Researcher: The target is a response regulator receiver protein from Salisediminibacterium.

Target sequence: MTKRILVADDEQVLQMLIEDTLSDEGYDVTVVENGKRAKDMILDDSHRFDLVIVDYMMPELTGMEVIIAVKQTLSSPPPFLMLTARSLDSDASAYLDEGADGFMSKPFKPSDLVEKVADLL

Starting binder sequence: MSEAEKRERNRIDWELLKRFLRALEELVRRSGLPPEWKPWFEEAIDELMKKVEKAEEEEDDEEIDELYRLLFILIELLEKFKEIARAAQ

Predicted complex (target, then binder):
């Protein structure tokens, strides 16, 4: 069964990089452009995602706010991979303790993204 | 990591780097950026593509990390300039 991945990021080019990388690996990728849409998609009973990749900085809700809201609502939430800018590394480690299942800093190589995603699935 | 695994990872990273630069060039062409800004991005992308092609041909795998750093800089600049263009409306 094909693994389904939700990608939440508001940067169009980065969305394309992540989507192309993961689609080449055979994943079924859905992309949303902000945290509110990400939360709504994850909580919608008609959608089931095996992994959610969220950028730390997004309009409406940040990546961390999405993780918190989903985990407060779902008894069995999907795993979360947090993407962060390098300038936030110290703050990001604190946020990992609060609910992200994995973490990847920008810039990243496609091969590193593929490996991290496989580890979390 | 074995030498074979390193070569395979590098092959993936080289191929996608070139694909993303071509996609970025197309996004700049189709963007709503002011026409006077587009040549700068097109030239920057072309120069990075030339650097990538030369480094790949020379099998300079140590350059891969720096080349992706440069790619991400271009992505961030494009997004920033798009924000500036939208705010000026």
């Amino acid at each position: 069964m094909t693994k389904r991945i939700l990608v939440a990021d508001d940067e169009q080019v980065l969305q394309m990089l992540i989507e192309d990388t993961l689609s080449d690996e055979g994943y079924d990728v859905t992309v949303v452009e902000n945290g509110k849409r990400a939360k709504d998609m994850i909580l919608d009973d008609s959608h089931r995602f095996d992994l959610v990749i969220v950028d730390y900085m997004m309009p409406e809700l940040t990546g961390m706010e999405v993780i918190i809201a989903v985990k407060q609502t779902l008894s069995s939430p999907p795993p979360f991979l947090m993407l962060t800018a390098r300038s936030l590394d110290s703050d990001a480690s604190a946020y990992l303790d609060e609910g992200a299942d994995g973490f990847m800093s920008k810039p990243f190589k496609p091969s590193d993204l593929v490996e991290k995603v496989a580890d979390l699935l | 990591m074995s030498e074979a695994e390193k070569r395979e990872r590098n092959r993936i990273d080289w191929e996608l780097l070139k694909r993303f630069l071509r996609a970025l060039e197309e996004l700049v062409r189709r963007s709503g950026l002011p026409p006077e800004w587009k040549p700068w991005f097109e030239e920057a992308i072309d120069e990075l593509m030339k650097k990538v092609e030369k480094a790949e041909e020379e099998e300079d795998d140590e350059e891969i990390d720096e080349l992706y750093r440069l790619l991400f800089i271009l992505i961030e600049l494009l997004e920033k300039f798009k924000e500036i263009a939208r705010a000026a409306q």

Modeller: Every structure here, and every gain, loss or tie, is computed rather than measured.

Researcher: Would a binder with Phe20 to Tyr, Glu62 to Asp and Glu76 to Asp bind better or worse than the starting design?

Modeller: Far worse, by prediction. In the binder's first helix, Phe20 packs against target Leu17 and Asp20. Tyrosine loses the Asp20 contact but hydrogen bonds to Thr21 and the Leu17 backbone. In the third helix, position 62 stays clear of the target, while Asp76 comes close to target Glu11. Repulsion between those acids may contribute, though no mutation is isolated.

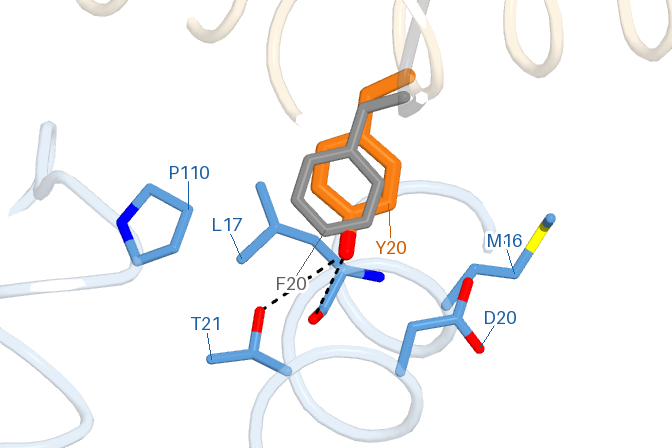
Phe20 to Tyr near target Leu17, Asp20 and Thr21, with the old side chain gray, the new one orange and target residues blue. Dashes in these pictures mark polar contacts in a single prediction; a bond that most other predictions lack is treated as absent in the text.

Researcher: Do Asp13 to Met and Arg19 to Ala, both in the first helix, hurt or help binding?

Modeller: They are predicted to hurt badly, leaving no reliable bound arrangement. Binder Asp13 normally lies against target Lys109 and hydrogen bonds to the side chain and backbone of Ser111, while Arg19 forms a salt bridge with target Asp24. Neither replacement can supply those interactions, so either loss could be responsible.

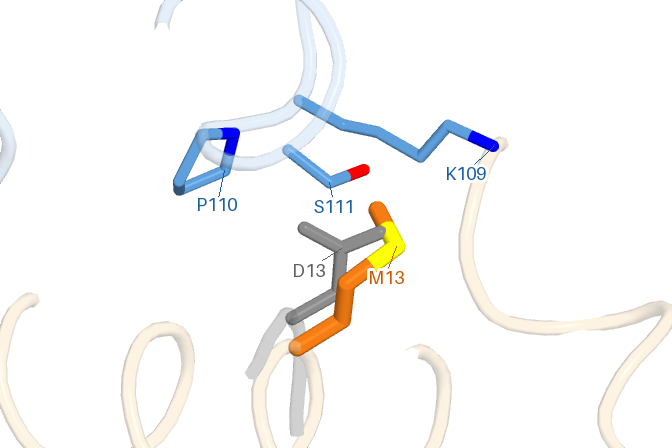
Asp13 to Met, overlaid on the earlier design's pose, beside target Lys109, Pro110 and Ser111.

Researcher: Do Asp13 to Asn, Ile64 to Met and Arg69 to Tyr make it a weaker binder?

Modeller: Yes, weaker in the prediction. Asn13 keeps the hydrogen bonds to target Ser111 but loses its packing there. In the third helix, Met64 and Tyr69 still touch target Lys109 and Pro107 respectively, though binder Asp65 stops packing against Lys109. Removing a negative charge near that lysine may matter, but the cause is uncertain.

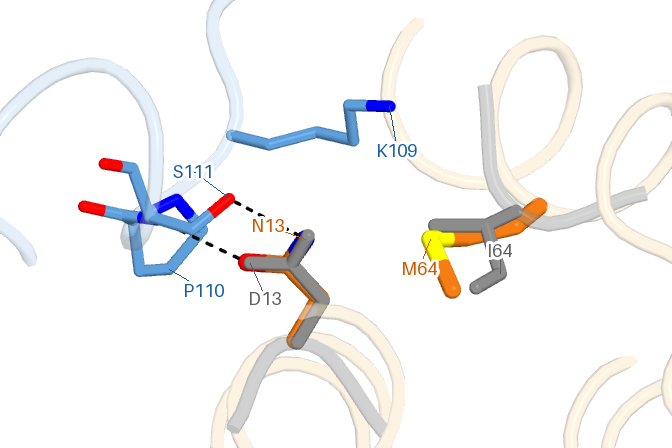
Asp13 to Asn and Ile64 to Met beside target Lys109, Pro110 and Ser111.

Researcher: Would Arg19 to Val with Ile75 to Val bind better or worse?

Modeller: The prediction is far worse, with no dependable placement on the target. Val19 cannot pair with target Asp24, and Val75 shortens a third-helix side chain that rests on target Val13. Losing the arginine is a plausible cause, but so is poorer hydrophobic packing.

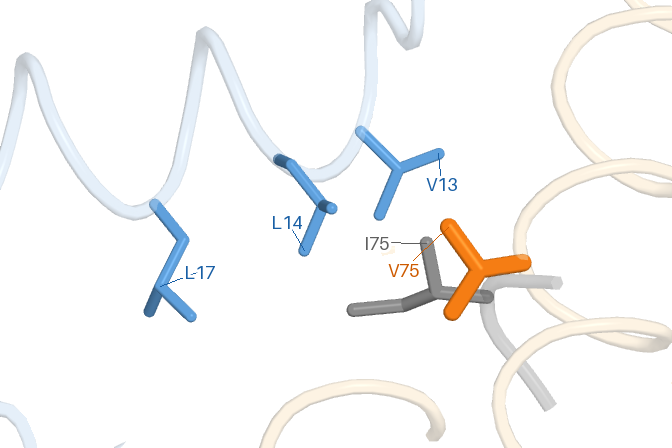
Ile75 to Val near target Val13, Leu14 and Leu17.

Researcher: Do Arg19 to Leu, Tyr68 to Phe and Phe72 to Ala hurt or help?

Modeller: They are expected to hurt greatly, and the binder's position becomes uncertain. Tyr68, in the third helix, ordinarily lies on target Lys109 and Pro110, and phenylalanine keeps its ring. Phe72 spans target Leu14, Leu17 and Lys106 through Phe108, a patch alanine is too small to cover. The Arg19 salt bridge is also removed, so the blame cannot be divided.

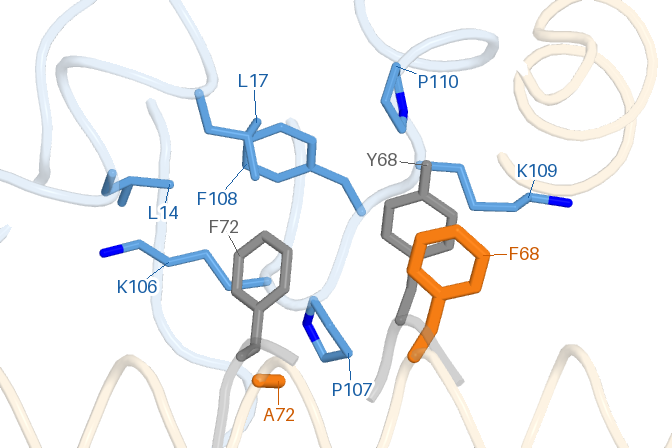
Phe72 to Ala and Tyr68 to Phe, overlaid on the earlier design's pose, with target Leu14, Leu17 and Lys106 through Pro110.

Researcher: Do Ala23 to Met, Tyr68 to Gln and Arg69 to Phe weaken binding?

Modeller: Yes, predicted binding is much weaker, and no convincing complex emerges. Ala23, in the first helix, only grazes target Met16, and Arg69 touches target Pro107. Gln68 removes the ring lying on target Lys109 and Pro110. Aromatic faces pack well against proline, so that loss is a reasonable suspect among the three.

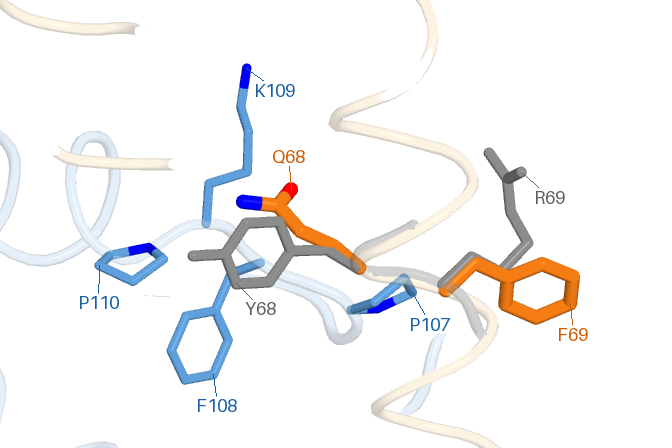
Tyr68 to Gln and Arg69 to Phe, overlaid on the earlier design's pose, beside target Pro107 through Pro110.

Researcher: Would Leu16 to Met with Leu27 to His, both in the first helix, bind better or worse?

Modeller: Better, by prediction, making this the best design so far. Binder Leu16 touches only target Pro110, whereas the longer, flexible methionine also reaches Leu17, Asp20 and Thr21. His27 keeps leucine's contacts with target Val13 and Met16. Binder Phe20 leaves target Asp20, and Phe20, Leu78 and Glu79 all gain contacts with target Val13. Broader coverage probably helps, though neither mutation can claim it alone.

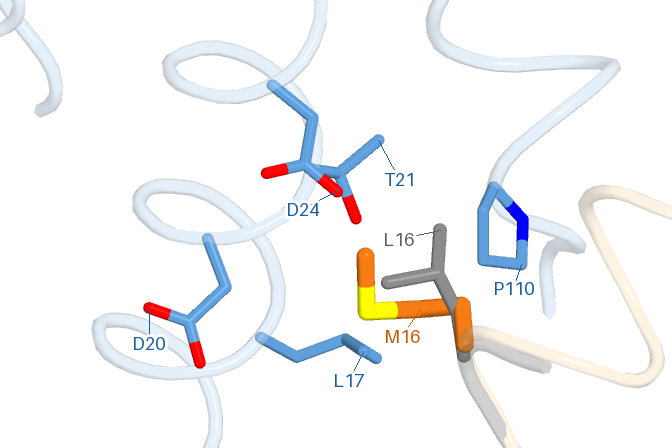
Leu16 to Met among target Leu17, Asp20, Thr21, Asp24 and Pro110.

Researcher: Building on that, do Phe20 to Trp, Ala23 to Met and Arg69 to Ala hurt or help?

Modeller: They are predicted to help, and this becomes the best design so far. Trp20 keeps target Leu17, trades Val13 and Met16 for Phe108 and Pro110, and hydrogen bonds to Thr21. Met23 reaches across target Met16, Leu17 and Asp20, where alanine hardly made contact. Ala69 only brushes target Pro107.

Elsewhere, binder Arg9 gains a hydrogen bond to target Ser111, while binder Met16 stops packing on target Asp20, and Ile64 and Asp65 on Lys109. I infer that the larger side chains fill the hydrophobic surface well enough to outweigh those losses. Tyr20 also bonded to Thr21, so that bond alone is an unlikely explanation.

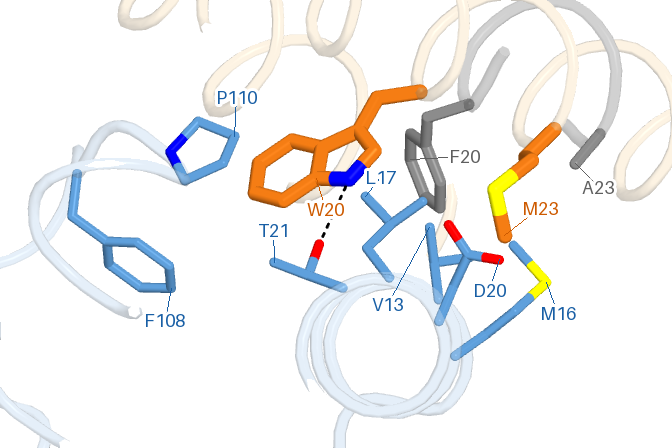
Phe20 to Trp and Ala23 to Met with target Met16, Leu17, Asp20, Thr21, Phe108 and Pro110.

Researcher: With those carried forward, do Glu36 to Ala and Glu79 to Lys weaken binding?

Modeller: No, predicted binding is essentially unchanged, so neither is kept. Position 36, in the second helix, has no lasting target contact. Glu79, in the third, packs on target Glu11 and Val13 and hydrogen bonds to the backbone of Gln12 and Val13. Lysine keeps only the Glu11 contact but forms a salt bridge with target Asp10, and binder Ile75 now touches Glu11. The exchange seems to balance.

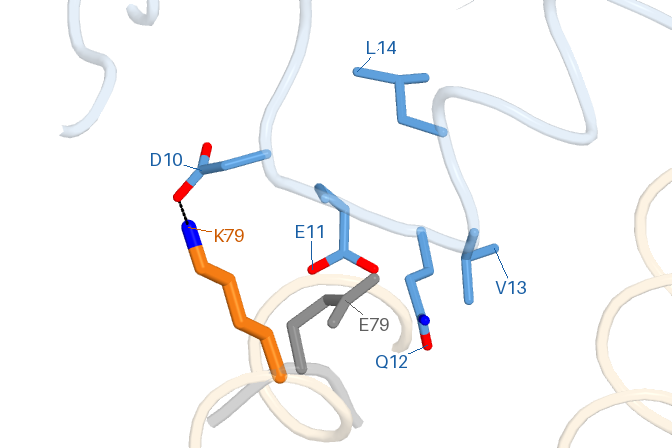
Glu79 to Lys beside target Asp10 through Leu14.

Researcher: Would Tyr68 to Phe with Glu79 to Lys bind better or worse than the best design so far?

Modeller: Neither; the prediction is about the same. Phe68 covers target Lys109 and Pro110 as tyrosine does, suggesting that the hydroxyl is dispensable. Lys79 again swaps backbone hydrogen bonds for a salt bridge with target Asp10.

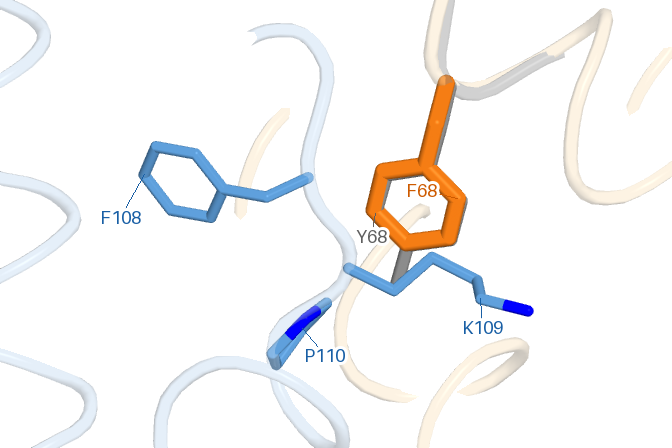
Tyr68 to Phe beside target Phe108, Lys109 and Pro110.

Researcher: Do Leu24 to Phe and Glu79 to Lys hurt or help?

Modeller: Neither, as modelled. Leu24, in the binder's first helix, rests on target Val13, and the larger ring finds no additional partner. Lys79 pairs with target Asp10, and binder Ala69 settles against Pro107, without a net gain.

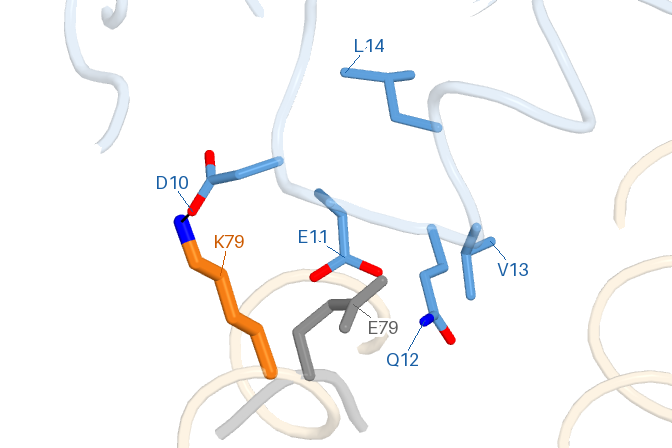
Glu79 to Lys near target Asp10, Glu11, Gln12 and Val13.

Researcher: Do Asp60 to Asn, Tyr68 to Phe and Glu79 to Lys make the binder weaker?

Modeller: No, binding is expected to stay about level. Position 60 is in a binder loop and does not engage the target with either side chain. Phe68 preserves the ring packing, and Lys79 makes the same trade as before. Binder Asp13 adds a contact with target Pro110, to no evident benefit.

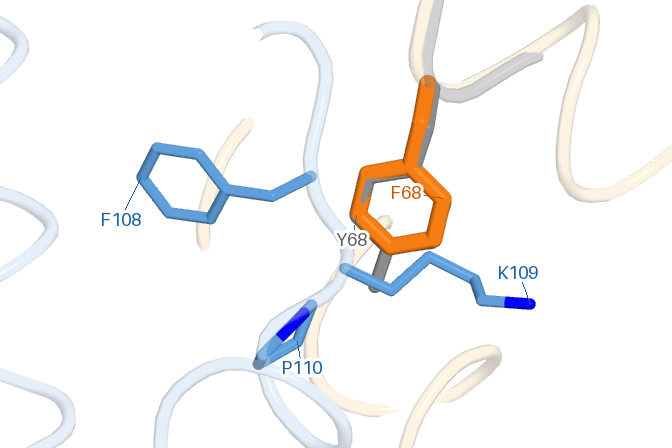
Tyr68 to Phe near target Phe108, Lys109 and Pro110.

Researcher: Would Leu67 to Gln with Tyr68 to Phe bind better or worse?

Modeller: About the same, by prediction. Neither leucine nor glutamine at 67, in the third helix, holds a contact with the target, which may be why the added polarity is tolerated. Phe68 still lies on target Lys109 and Pro110.

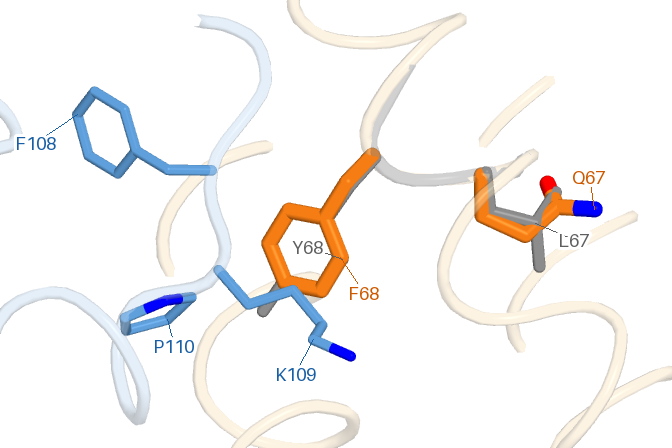
Tyr68 to Phe and Leu67 to Gln with target Phe108, Lys109 and Pro110.

Researcher: Do Lys6 to Gln, Glu76 to Ser and Lys82 to Gln hurt or help?

Modeller: Neither, in the prediction. Positions 6 and 76 make no persistent target contact before or after. Lys82, late in the third helix, hydrogen bonds to target Gln12, whereas glutamine only skims Gln12 and Val13. New packing by binder Ile75, Leu78 and Glu79, on target Leu17, Val13 and Gln12 respectively, may compensate.

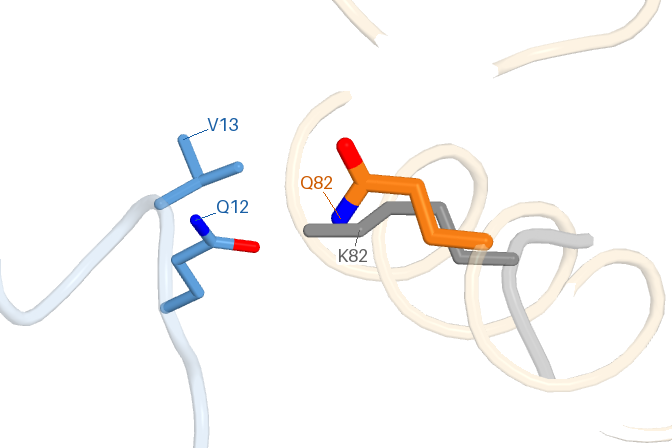
Lys82 to Gln beside target Gln12 and Val13.

Researcher: Do Leu24 to Phe and Tyr68 to Phe together weaken binding?

Modeller: No, computed binding hardly moves. Phe24 stays on target Val13 and Phe68 on target Lys109 and Pro110. Each apparently does the same hydrophobic job as the residue it replaces.

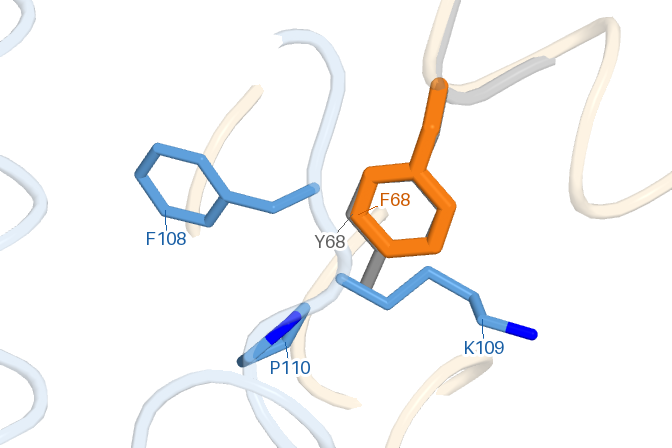
Tyr68 to Phe alongside target Phe108, Lys109 and Pro110.

Researcher: Would Asp13 to His with Leu78 to Arg bind better or worse?

Modeller: Far worse, by prediction. His13 still touches target Lys109 and hydrogen bonds to the Ser111 side chain, but loses the packing and backbone bond to that serine. Binder Arg9 loses its hydrogen bond there too. In the third helix, Arg78 only grazes target Val13, as leucine does, and Ile75 gains a contact with target Leu17. The disrupted network around Ser111 is the likelier cause, though Arg78 may contribute.

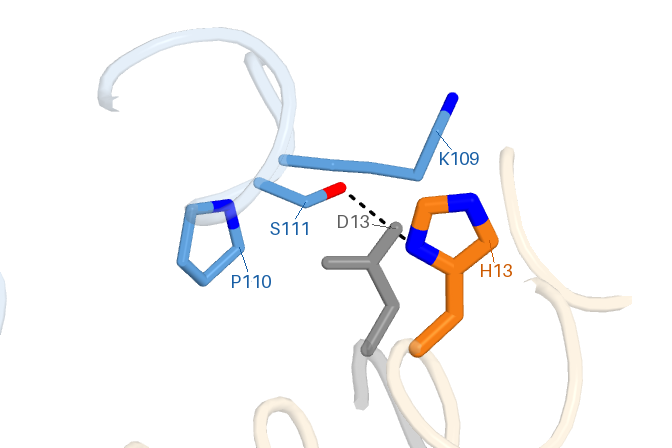
Asp13 to His beside target Lys109, Pro110 and Ser111.

Researcher: Which design is best overall?

Modeller: The one carrying Leu16 to Met, Phe20 to Trp, Ala23 to Met, Leu27 to His and Arg69 to Ala. It is predicted to bind far better than the start, with a confidently modelled interface.

Final binder sequence: MSEAEKRERNRIDWEMLKRWLRMLEEHVRRSGLPPEWKPWFEEAIDELMKKVEKAEEEEDDEEIDELYALLFILIELLEKFKEIARAAQ

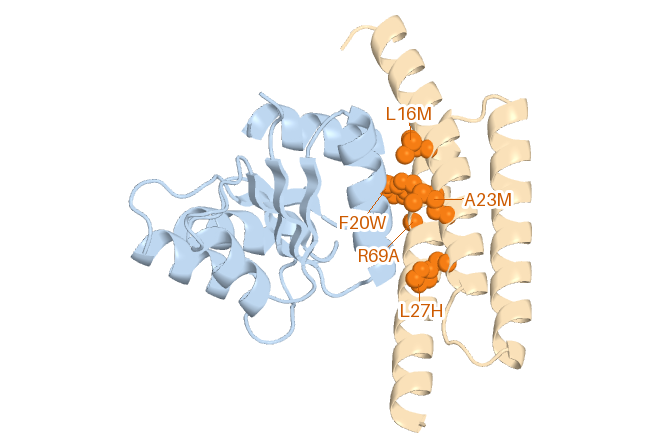
The whole final complex, with the target pale blue, the binder pale orange and side chains that differ from the start as orange spheres.

Researcher: What does this target want from a binder?

Modeller: The predictions favor broad hydrophobic coverage from the first and third helices. Binder Met16, Trp20 and Met23 together cover the surface around target Leu17 and Pro110, while Leu24, His27 and Ile75 surround target Val13. Phe72 spans target Leu14 and the loop from Lys106 to Phe108, and position 68 appears to need an aromatic ring, either tyrosine or phenylalanine.

Around that patch, they favor matched polar partners: binder Asp13 at target Ser111, Arg19 at Asp20 and Asp24, Arg9 at Asp112 and Glu115, and Asp65 at Lys109. Position 79 accepts glutamate or lysine, and 82 tolerates glutamine in place of lysine.

They argue against replacing Asp13 or Arg19, shrinking Phe72 or Ile75, removing the ring at 68, or bringing an aspartate at 76 close to target Glu11. Each of those changes comes with other mutations, so these cautions are inferences.